# Substitutions in a minibinder against a Lysobacter DUF3247 protein

The target is a DUF3247 family protein from Lysobacter.

Target sequence: MNPTAERVFTRPEDIEHLRGQIRELCEGAFVRLTLRDGDVQQGTVSARPQAQVFFGPDGEEGTNATVRLVDPAMDPVGATQREFWLDQIVRIERLDPP

Starting binder sequence: GEAELERAEEVARELLRRLLERFDPGRRREQVREAVAELKRRLPGMLEHYLEAVVRNAVVRLTATGDRERAFRTGVFLLRLFARRQARAQ

This is the structural model for those sequences.
């Protein structure tokens, strides 16, 4: 039984976009995420997102993923992990240059 | 195990402390490469990309904030996180 998501993707171009985001969000990358609502989040990727199958709100089957960030510098006590659905992300900036 | 995690953390603390104390922004790429190479030599079981992430995250925090202690704690935190991730995957 697949978990649910508020949004799922089925079109090849949308799934390829999702895979592109996953490639940018490797474990350990220090990133700044611009979200759909204009909010900006910053942190280190603690768990690389994996494209998974979910049921959407209308019962349709599709693909999405989540990314988890930590930022020990802003919150040294354990409440540091934040999780975001990749469909919420409109821009990813890498802050740790090669 | 637990002893390996503690050794990994001890090695990371030593090397990060040295790196951050002597860090020169004009030599960032060389110093990062050198630190990663030394970490890999001392911790051959750790995946290199995790060691790279540890060093880069510490260095970028030092560069952005000037706060050596926070940069140090960030690096140690990430080393512990990735070492545990590796152990769980085994």
């Amino acid at each position: 039984m697949n978990p649910t998501a508020e949004r799922v993707f089925t079109r090849p171009e949308d799934i390829e976009h999702l895979r592109g985001q996953i490639r940018e969000l490797c474990e350990g990358a220090f990133v700044r995420l611009t979200l759909r609502d204009g909010d900006v989040q910053q942190g280190t990727v603690s768990a690389r997102p994996q494209a998974q199958v979910f049921f959407g709100p209308d019962g349709e089957e599709g693909t999405n993923a989540t990314v988890r960030l930590v930022d020990p510098a802003m919150d040294p006590v354990g409440a540091t992990q934040r999780e975001f659905w990749l469909d919420q992300i409109v821009r990813i900036e890498r802050l740790d240059p090669p | 195990g637990e002893a390996e995690l503690e050794r990994a953390e001890e090695v990371a603390r030593e090397l990060l402390r040295r790196l951050l104390e002597r860090f020169d922004p004009g030599r960032r790429r060389e110093q990062v490469r050198e630190a990663v190479a030394e970490l890999k030599r001392r911790l051959p079981g750790m995946l290199e990309h995790y060691l790279e992430a540890v060093v880069r995250n510490a260095v970028v925090r030092l560069t952005a904030t000037g706060d050596r202690e926070r940069a140090f704690r960030t690096g140690v935190f990430l080393l512990r996180l990735f070492a545990r991730r590796q152990a769980r995957a085994q």

Every structure and every effect on binding described here comes from computation rather than experiment.

## 1. Ala53Leu/Leu81Met

This variant has lower predicted affinity than the starting design, which remains the template. Both new side chains keep the old contacts, Leu53 with target Gly28 and Met81 with target Ser46. However, binder Tyr50 loses target Glu27, and binder Arg28 loses its hydrogen bond to the backbone of target Pro98. Extra bulk at position 53 may push these neighbors away, although Met81 could also contribute.

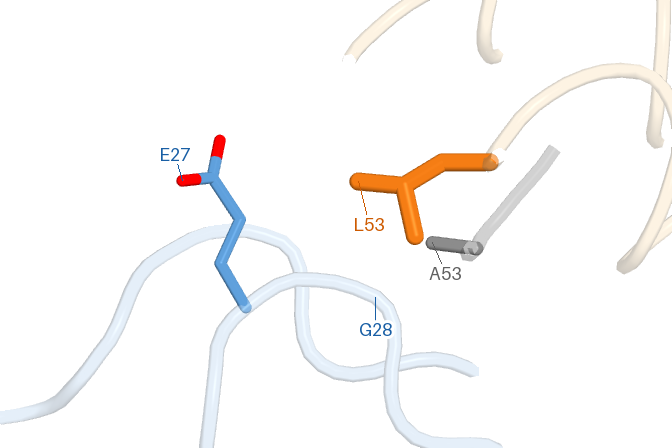
Ala53Leu near target Glu27 and Gly28, with the old side chain gray, the new one orange and target residues blue. Dashes in these pictures mark polar contacts in a single prediction; the description keeps to bonds found in a majority of the models.

## 2. Val60Ala

Val60Ala is predicted to bind more tightly and becomes the template. In helix 3, valine rests against target Phe30; alanine keeps that contact and also reaches target Asp96. Removing the branched bulk plausibly lets the helix settle closer.

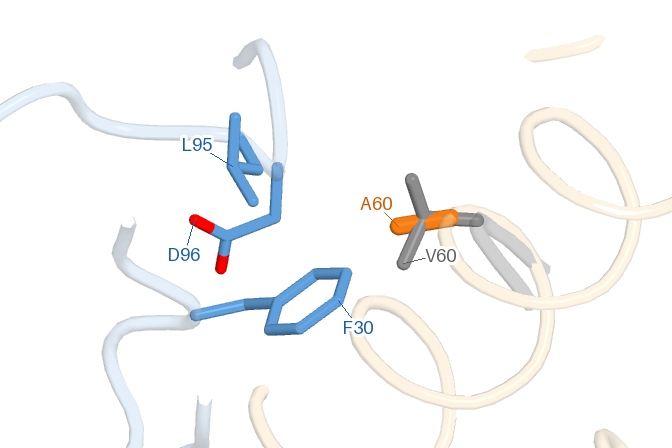
Val60Ala with target Phe30, Leu95 and Asp96.

## 3. Arg28His/Ala53Ile/Leu78Lys

After these substitutions, the binder is expected to bind far more loosely, and no reliable complex emerges. In the template, Arg28 hydrogen-bonds to the backbone of target Pro97 and Pro98, Ala53 lies against target Gly28, and Leu78 against target Thr44. Shortened reach, crowding and a buried charge are all possible causes.

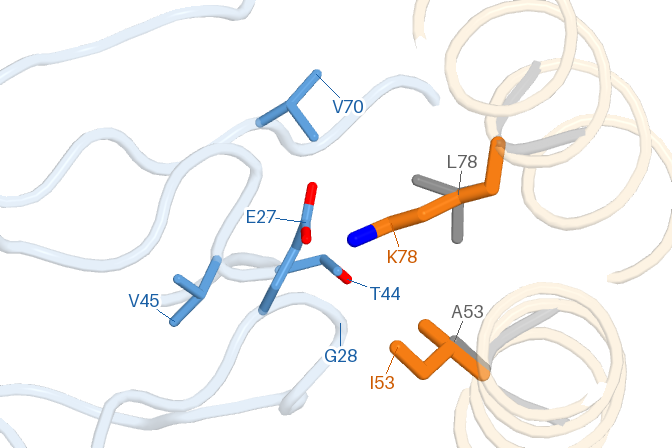
Leu78Lys and Ala53Ile laid onto the template's pose, near target Glu27, Gly28, Thr44 and Val70.

## 4. Arg56Val/Arg61Ile/Phe77Leu

The modelled variant engages the target much less strongly than the template, and its placement is uncertain. It replaces Arg56, which touches target Pro98, and Phe77, which covers target Val70 and Pro72. It also removes the side chain of Arg61, which contacts target Phe30, hydrogen-bonds to Thr44 and forms a salt bridge with Asp71. No single substitution can be blamed.

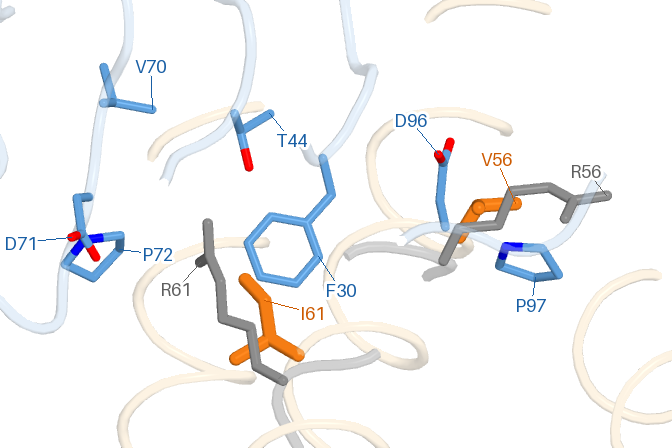
Arg61Ile and Arg56Val with target Phe30, Thr44, Asp71, Asp96 and Pro97.

## 5. Leu15Val/Thr63Ile

Predicted affinity matches that of the template, which is retained. Neither position makes lasting contact with the target, before or after. Binder Asn57 stops packing against target Thr44, and binder Phe77 against target Val70, at no apparent cost.

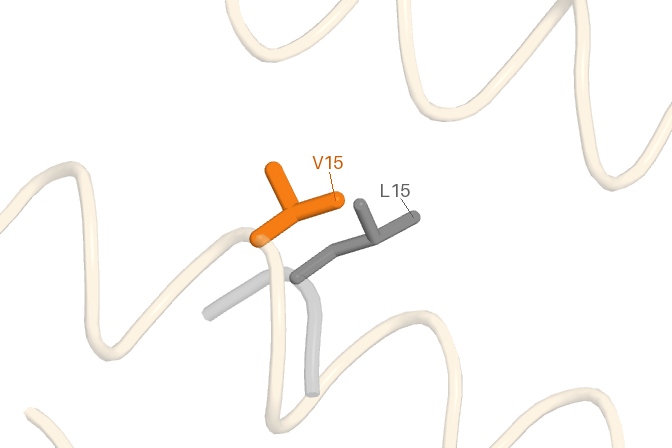
Leu15Val, with no target residue close enough to be drawn.

## 6. Ala64Met/Asp67Ser

This pair is predicted to bind more tightly and is carried forward. Ala64 makes no steady contact, whereas the longer Met64 reaches target Phe30 and Gln42. Loop position 67 stays off the interface. Methionine's flexible, nonpolar chain suits an aromatic ring and is the likelier contributor, but the loss of a negative charge at 67 may also matter.

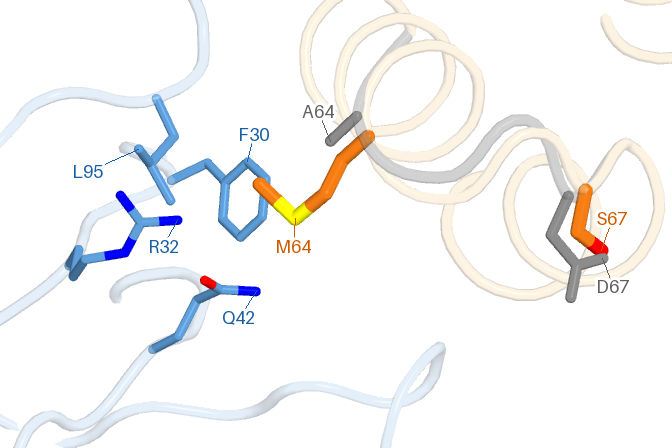
Ala64Met and Asp67Ser with target Phe30, Arg32, Gln42 and Leu95.

## 7. Arg29Glu/Tyr50Lys

With these substitutions, predicted binding becomes much looser. Tyr50 both packs against and hydrogen-bonds to target Glu27; Lys50 offers a salt bridge but no packing. Glu29 loses arginine's faint contact with target Pro98 and reverses the charge near the end of the target chain. Either change could outweigh the new ion pair.

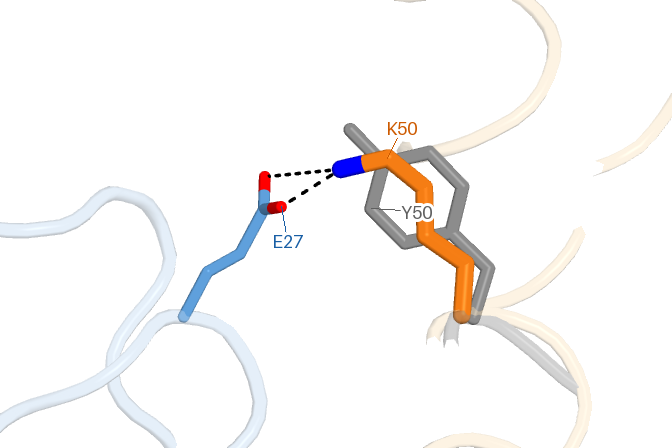
Tyr50Lys beside target Glu27.

## 8. Arg29Phe/Arg61Tyr

This variant engages the target far less strongly in the prediction. Phe29, like arginine, only grazes target Pro98. Tyr61 keeps the contacts with target Phe30 and Ala73, but trades the Asp71 salt bridge for a hydrogen bond and loses the bond to Thr44. The rigid ring may fit poorly here, though Phe29 may share responsibility.

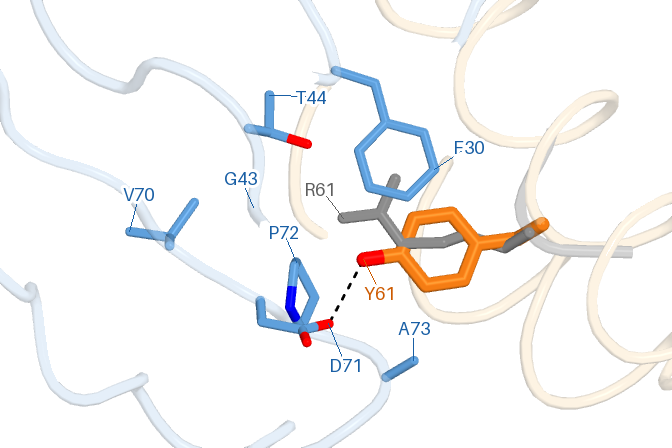
Arg61Tyr among target Phe30, Thr44, Asp71 and Ala73.

## 9. Ala53His/Arg61Met

Predicted affinity falls sharply, and the binder finds no dependable position on the target. His53 puts a ring where alanine fits against target Gly28, and Met61 cannot reproduce arginine's polar bonds to target Thr44 and Asp71. Crowding at 53 would agree with variants 1 and 3, but is not isolated.

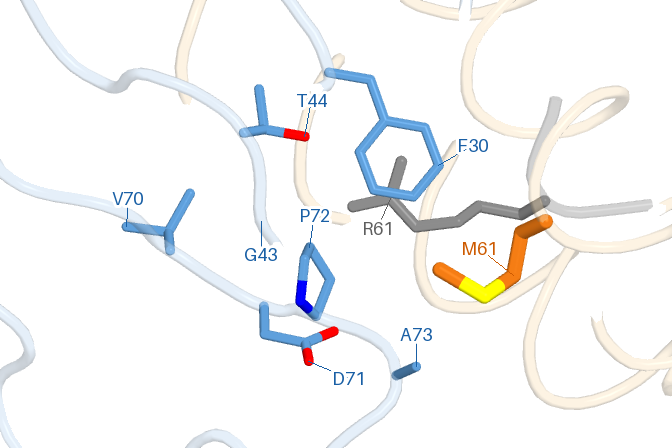
Arg61Met among target Phe30, Thr44, Asp71 and Ala73.

## 10. Arg56Phe/Asn57Thr/Leu81Tyr

This combination is predicted to be far looser than the template, again without a credible complex. Asn57 hydrogen-bonds to target Thr44 and the Gly28 backbone, a span that the shorter threonine may not bridge. Aromatic rings also replace Arg56, near target Arg94, and Leu81, which skims target Ser46. Removing the like-charge pairing with Arg94 does not rescue the variant.

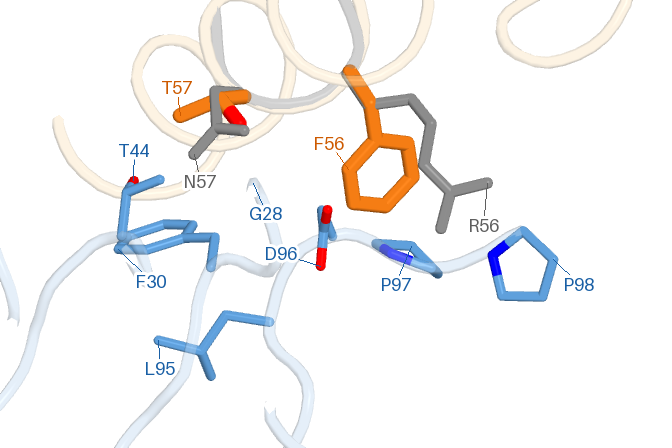
Arg56Phe and Asn57Thr laid onto the template's pose, near target Gly28, Phe30, Thr44 and Asp96.

## 11. Arg28Ala/Arg56Lys/Leu78Ile

After these changes, the binder is expected to bind more loosely. Ala28 gives up arginine's hold on target Pro97 and Pro98, while Lys56 takes over the bonds to their backbone. Ile78 preserves the contact with target Thr44. Lysine may be an incomplete stand-in, and binder Arg61 and Arg85 also lose packing against target Ala73 and Glu27, respectively.

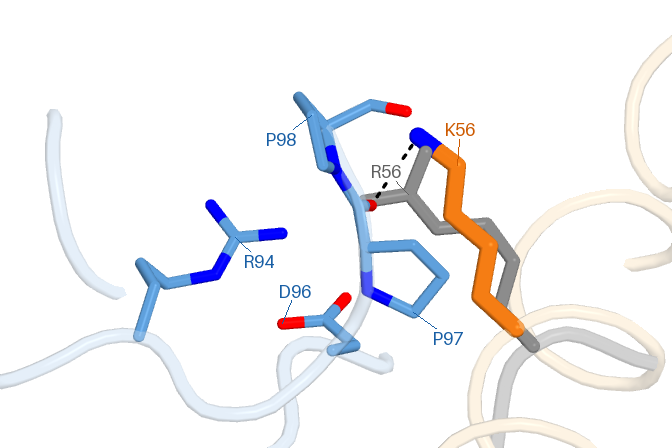
Arg56Lys with target Arg94, Asp96, Pro97 and Pro98.

## 12. Arg28Lys/Arg56Gln

The modelled variant engages the target much less strongly than the template. Lys28 keeps the positive charge but loses the contacts with target Pro97 and Pro98. Gln56 avoids the like charge of target Arg94, yet only brushes Asp96 and Pro98. Neither residue now bonds to the target's tail, which may explain a larger loss than in variant 11.

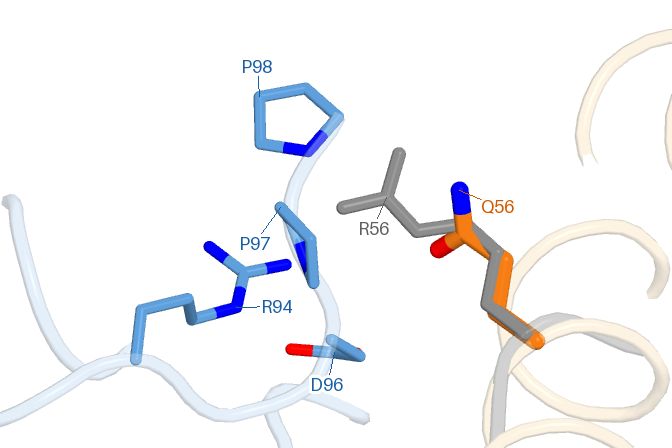
Arg56Gln with target Arg94, Asp96, Pro97 and Pro98.

## 13. Arg28Lys/Ala53Pro/Ala60Gly

Predicted affinity drops steeply. Lys28 touches target Pro97 without arginine's hydrogen bonds, although binder Arg56 gains one there. Pro53 and Gly60 retain only marginal contact with target Gly28 and Phe30, respectively, and binder Tyr50 loses target Glu27. Proline and glycine both tend to destabilize helices, so helix 3 itself may suffer.

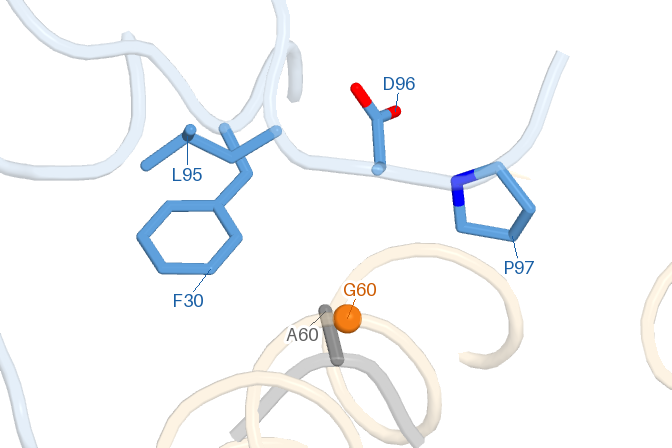
Ala60Gly with target Phe30, Leu95, Asp96 and Pro97.

## 14. Tyr50Arg

Tyr50Arg is predicted to be indistinguishable from the template and is not adopted here. Arginine keeps the packing against target Glu27 and replaces the hydrogen bond with a salt bridge. Binder His49 gains a bond to the same glutamate, while packing by binder Arg61 and Arg85 diminishes. Positive charge at 50 is therefore tolerated, which points to lysine's missing packing or to Glu29 as the problem in variant 7.

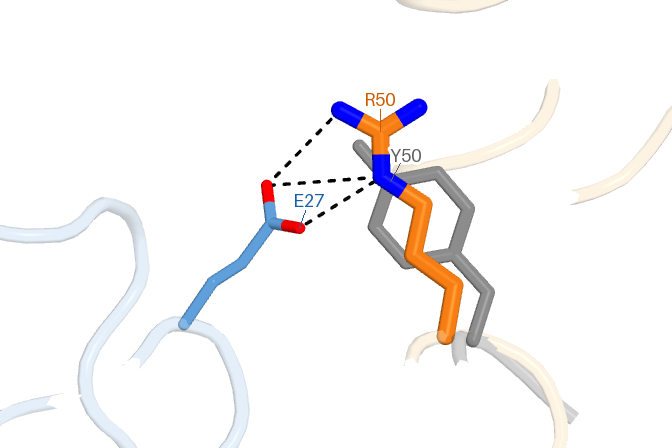
Tyr50Arg beside target Glu27.

## 15. Ala60Asn

After Ala60Asn, predicted binding is far looser. Alanine sits against target Phe30 and Asp96, whereas asparagine makes only glancing contact with these and Pro97. Binder Arg28 also loses its bond to target Pro98. Together with the gain from Val60Ala, this suggests a tight space poorly suited to a larger, polar side chain.

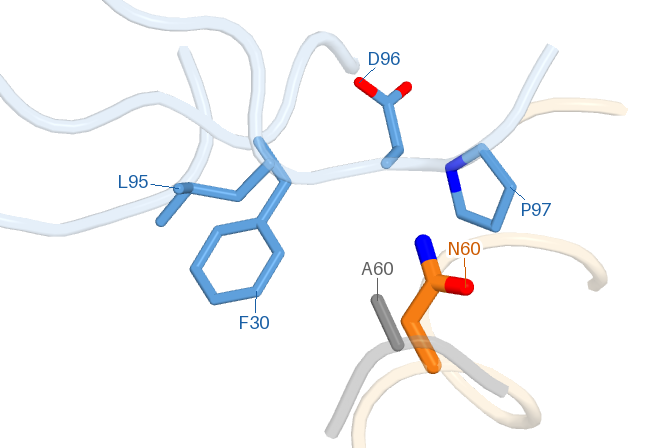
Ala60Asn with target Phe30, Leu95, Asp96 and Pro97.

## 16. Tyr50Arg/Arg61Ile/Ala87Leu

This variant engages the target more strongly in the prediction and becomes the template. Arg50 and binder His49 both pack against target Glu27, adding a salt bridge and a hydrogen bond, respectively. Ile61 keeps the contacts with target Phe30 and Ala73 while giving up arginine's bonds to Thr44 and Asp71. Leu87 lies off the interface.

Since Tyr50Arg alone is neutral, the gain presumably involves Ile61, Leu87 or the combination. Nonpolar packing appears sufficient at 61, so the loss in variant 4 more likely reflects its other substitutions or its different background.

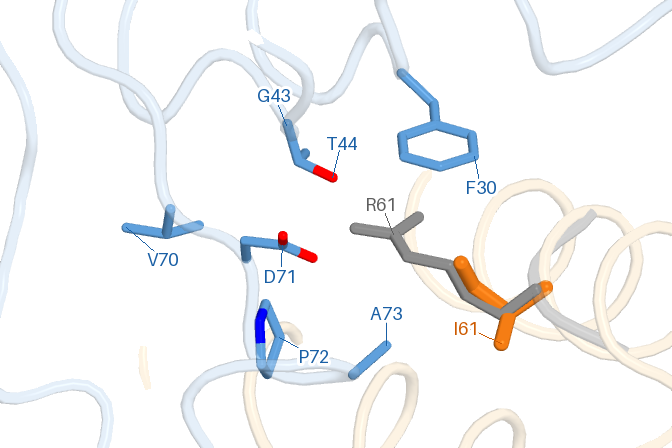
Arg61Ile among target Phe30, Thr44, Asp71 and Ala73.

## 17. Met64Leu

Predicted affinity is unchanged, and the template keeps methionine. Leucine covers target Phe30 as methionine does, while binder His49 loses its packing against target Glu27. The position seems to accept either aliphatic side chain.

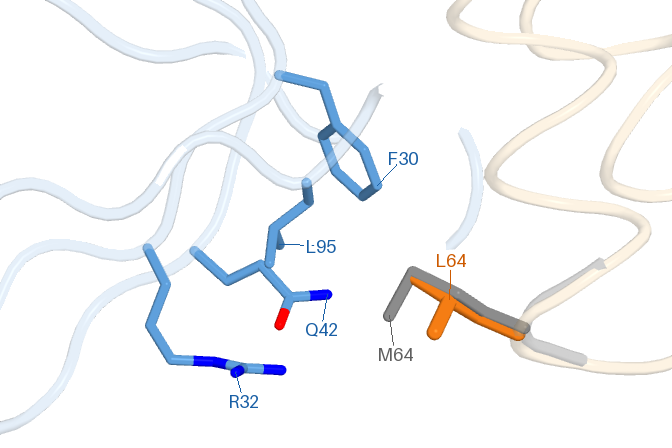
Met64Leu with target Phe30, Arg32, Gln42 and Leu95.

## 18. Arg18Glu/Arg50Tyr/Thr74Val

This combination is predicted to be looser than the template and is set aside. Tyr50 touches target Glu27 without a salt bridge, and binder His49 loses that residue altogether. Val74 packs against target Pro72 and Ala73 but lacks the hydroxyl for threonine's bond to the Ala73 backbone. Position 18 makes no contact. The lost polar bonds are a plausible cause.

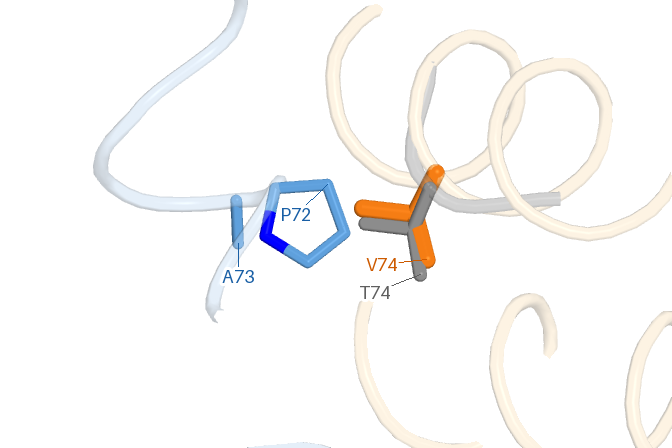
Thr74Val beside target Pro72 and Ala73.

## What the predictions favor

The best design is variant 16, which carries Tyr50Arg/Val60Ala/Arg61Ile/Ala64Met/Asp67Ser/Ala87Leu and is predicted to bind far better than the starting design.

Final binder sequence: GEAELERAEEVARELLRRLLERFDPGRRREQVREAVAELKRRLPGMLEHRLEAVVRNAVAILTMTGSRERAFRTGVFLLRLFARRQLRAQ

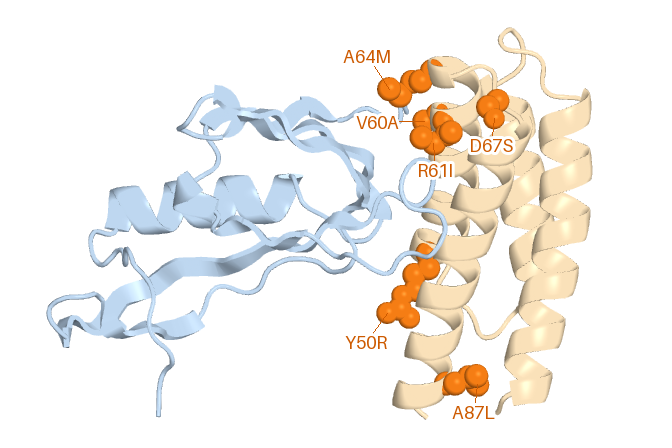
The final complex, with the target pale blue, the binder pale orange and side chains that differ from the start as orange spheres.

The predictions favor a nonpolar patch on helix 3 around target Phe30: alanine at 60, isoleucine at 61, and methionine or leucine at 64. Beside it, binder Ala53 fits against target Gly28, and binder Asn57 bonds to the Gly28 backbone and Thr44. From helix 4, Phe77 covers target Val70 and Pro72, and Leu78 covers target Thr44.

Polar groups secure the edges. Binder His49, Arg50 and Arg85 surround target Glu27. Binder Arg28 and Arg56 hold the target's tail from Asp96 to Pro98, while binder Arg73 and Thr74 bond to the target backbone at Pro72 and Ala73.

The clearest thing to avoid is a side chain larger than alanine at 60. The predictions also disfavor bulk at 53, proline or glycine in helix 3, and replacing Arg28, Arg56 or Asn57, although that evidence comes only from combined substitutions.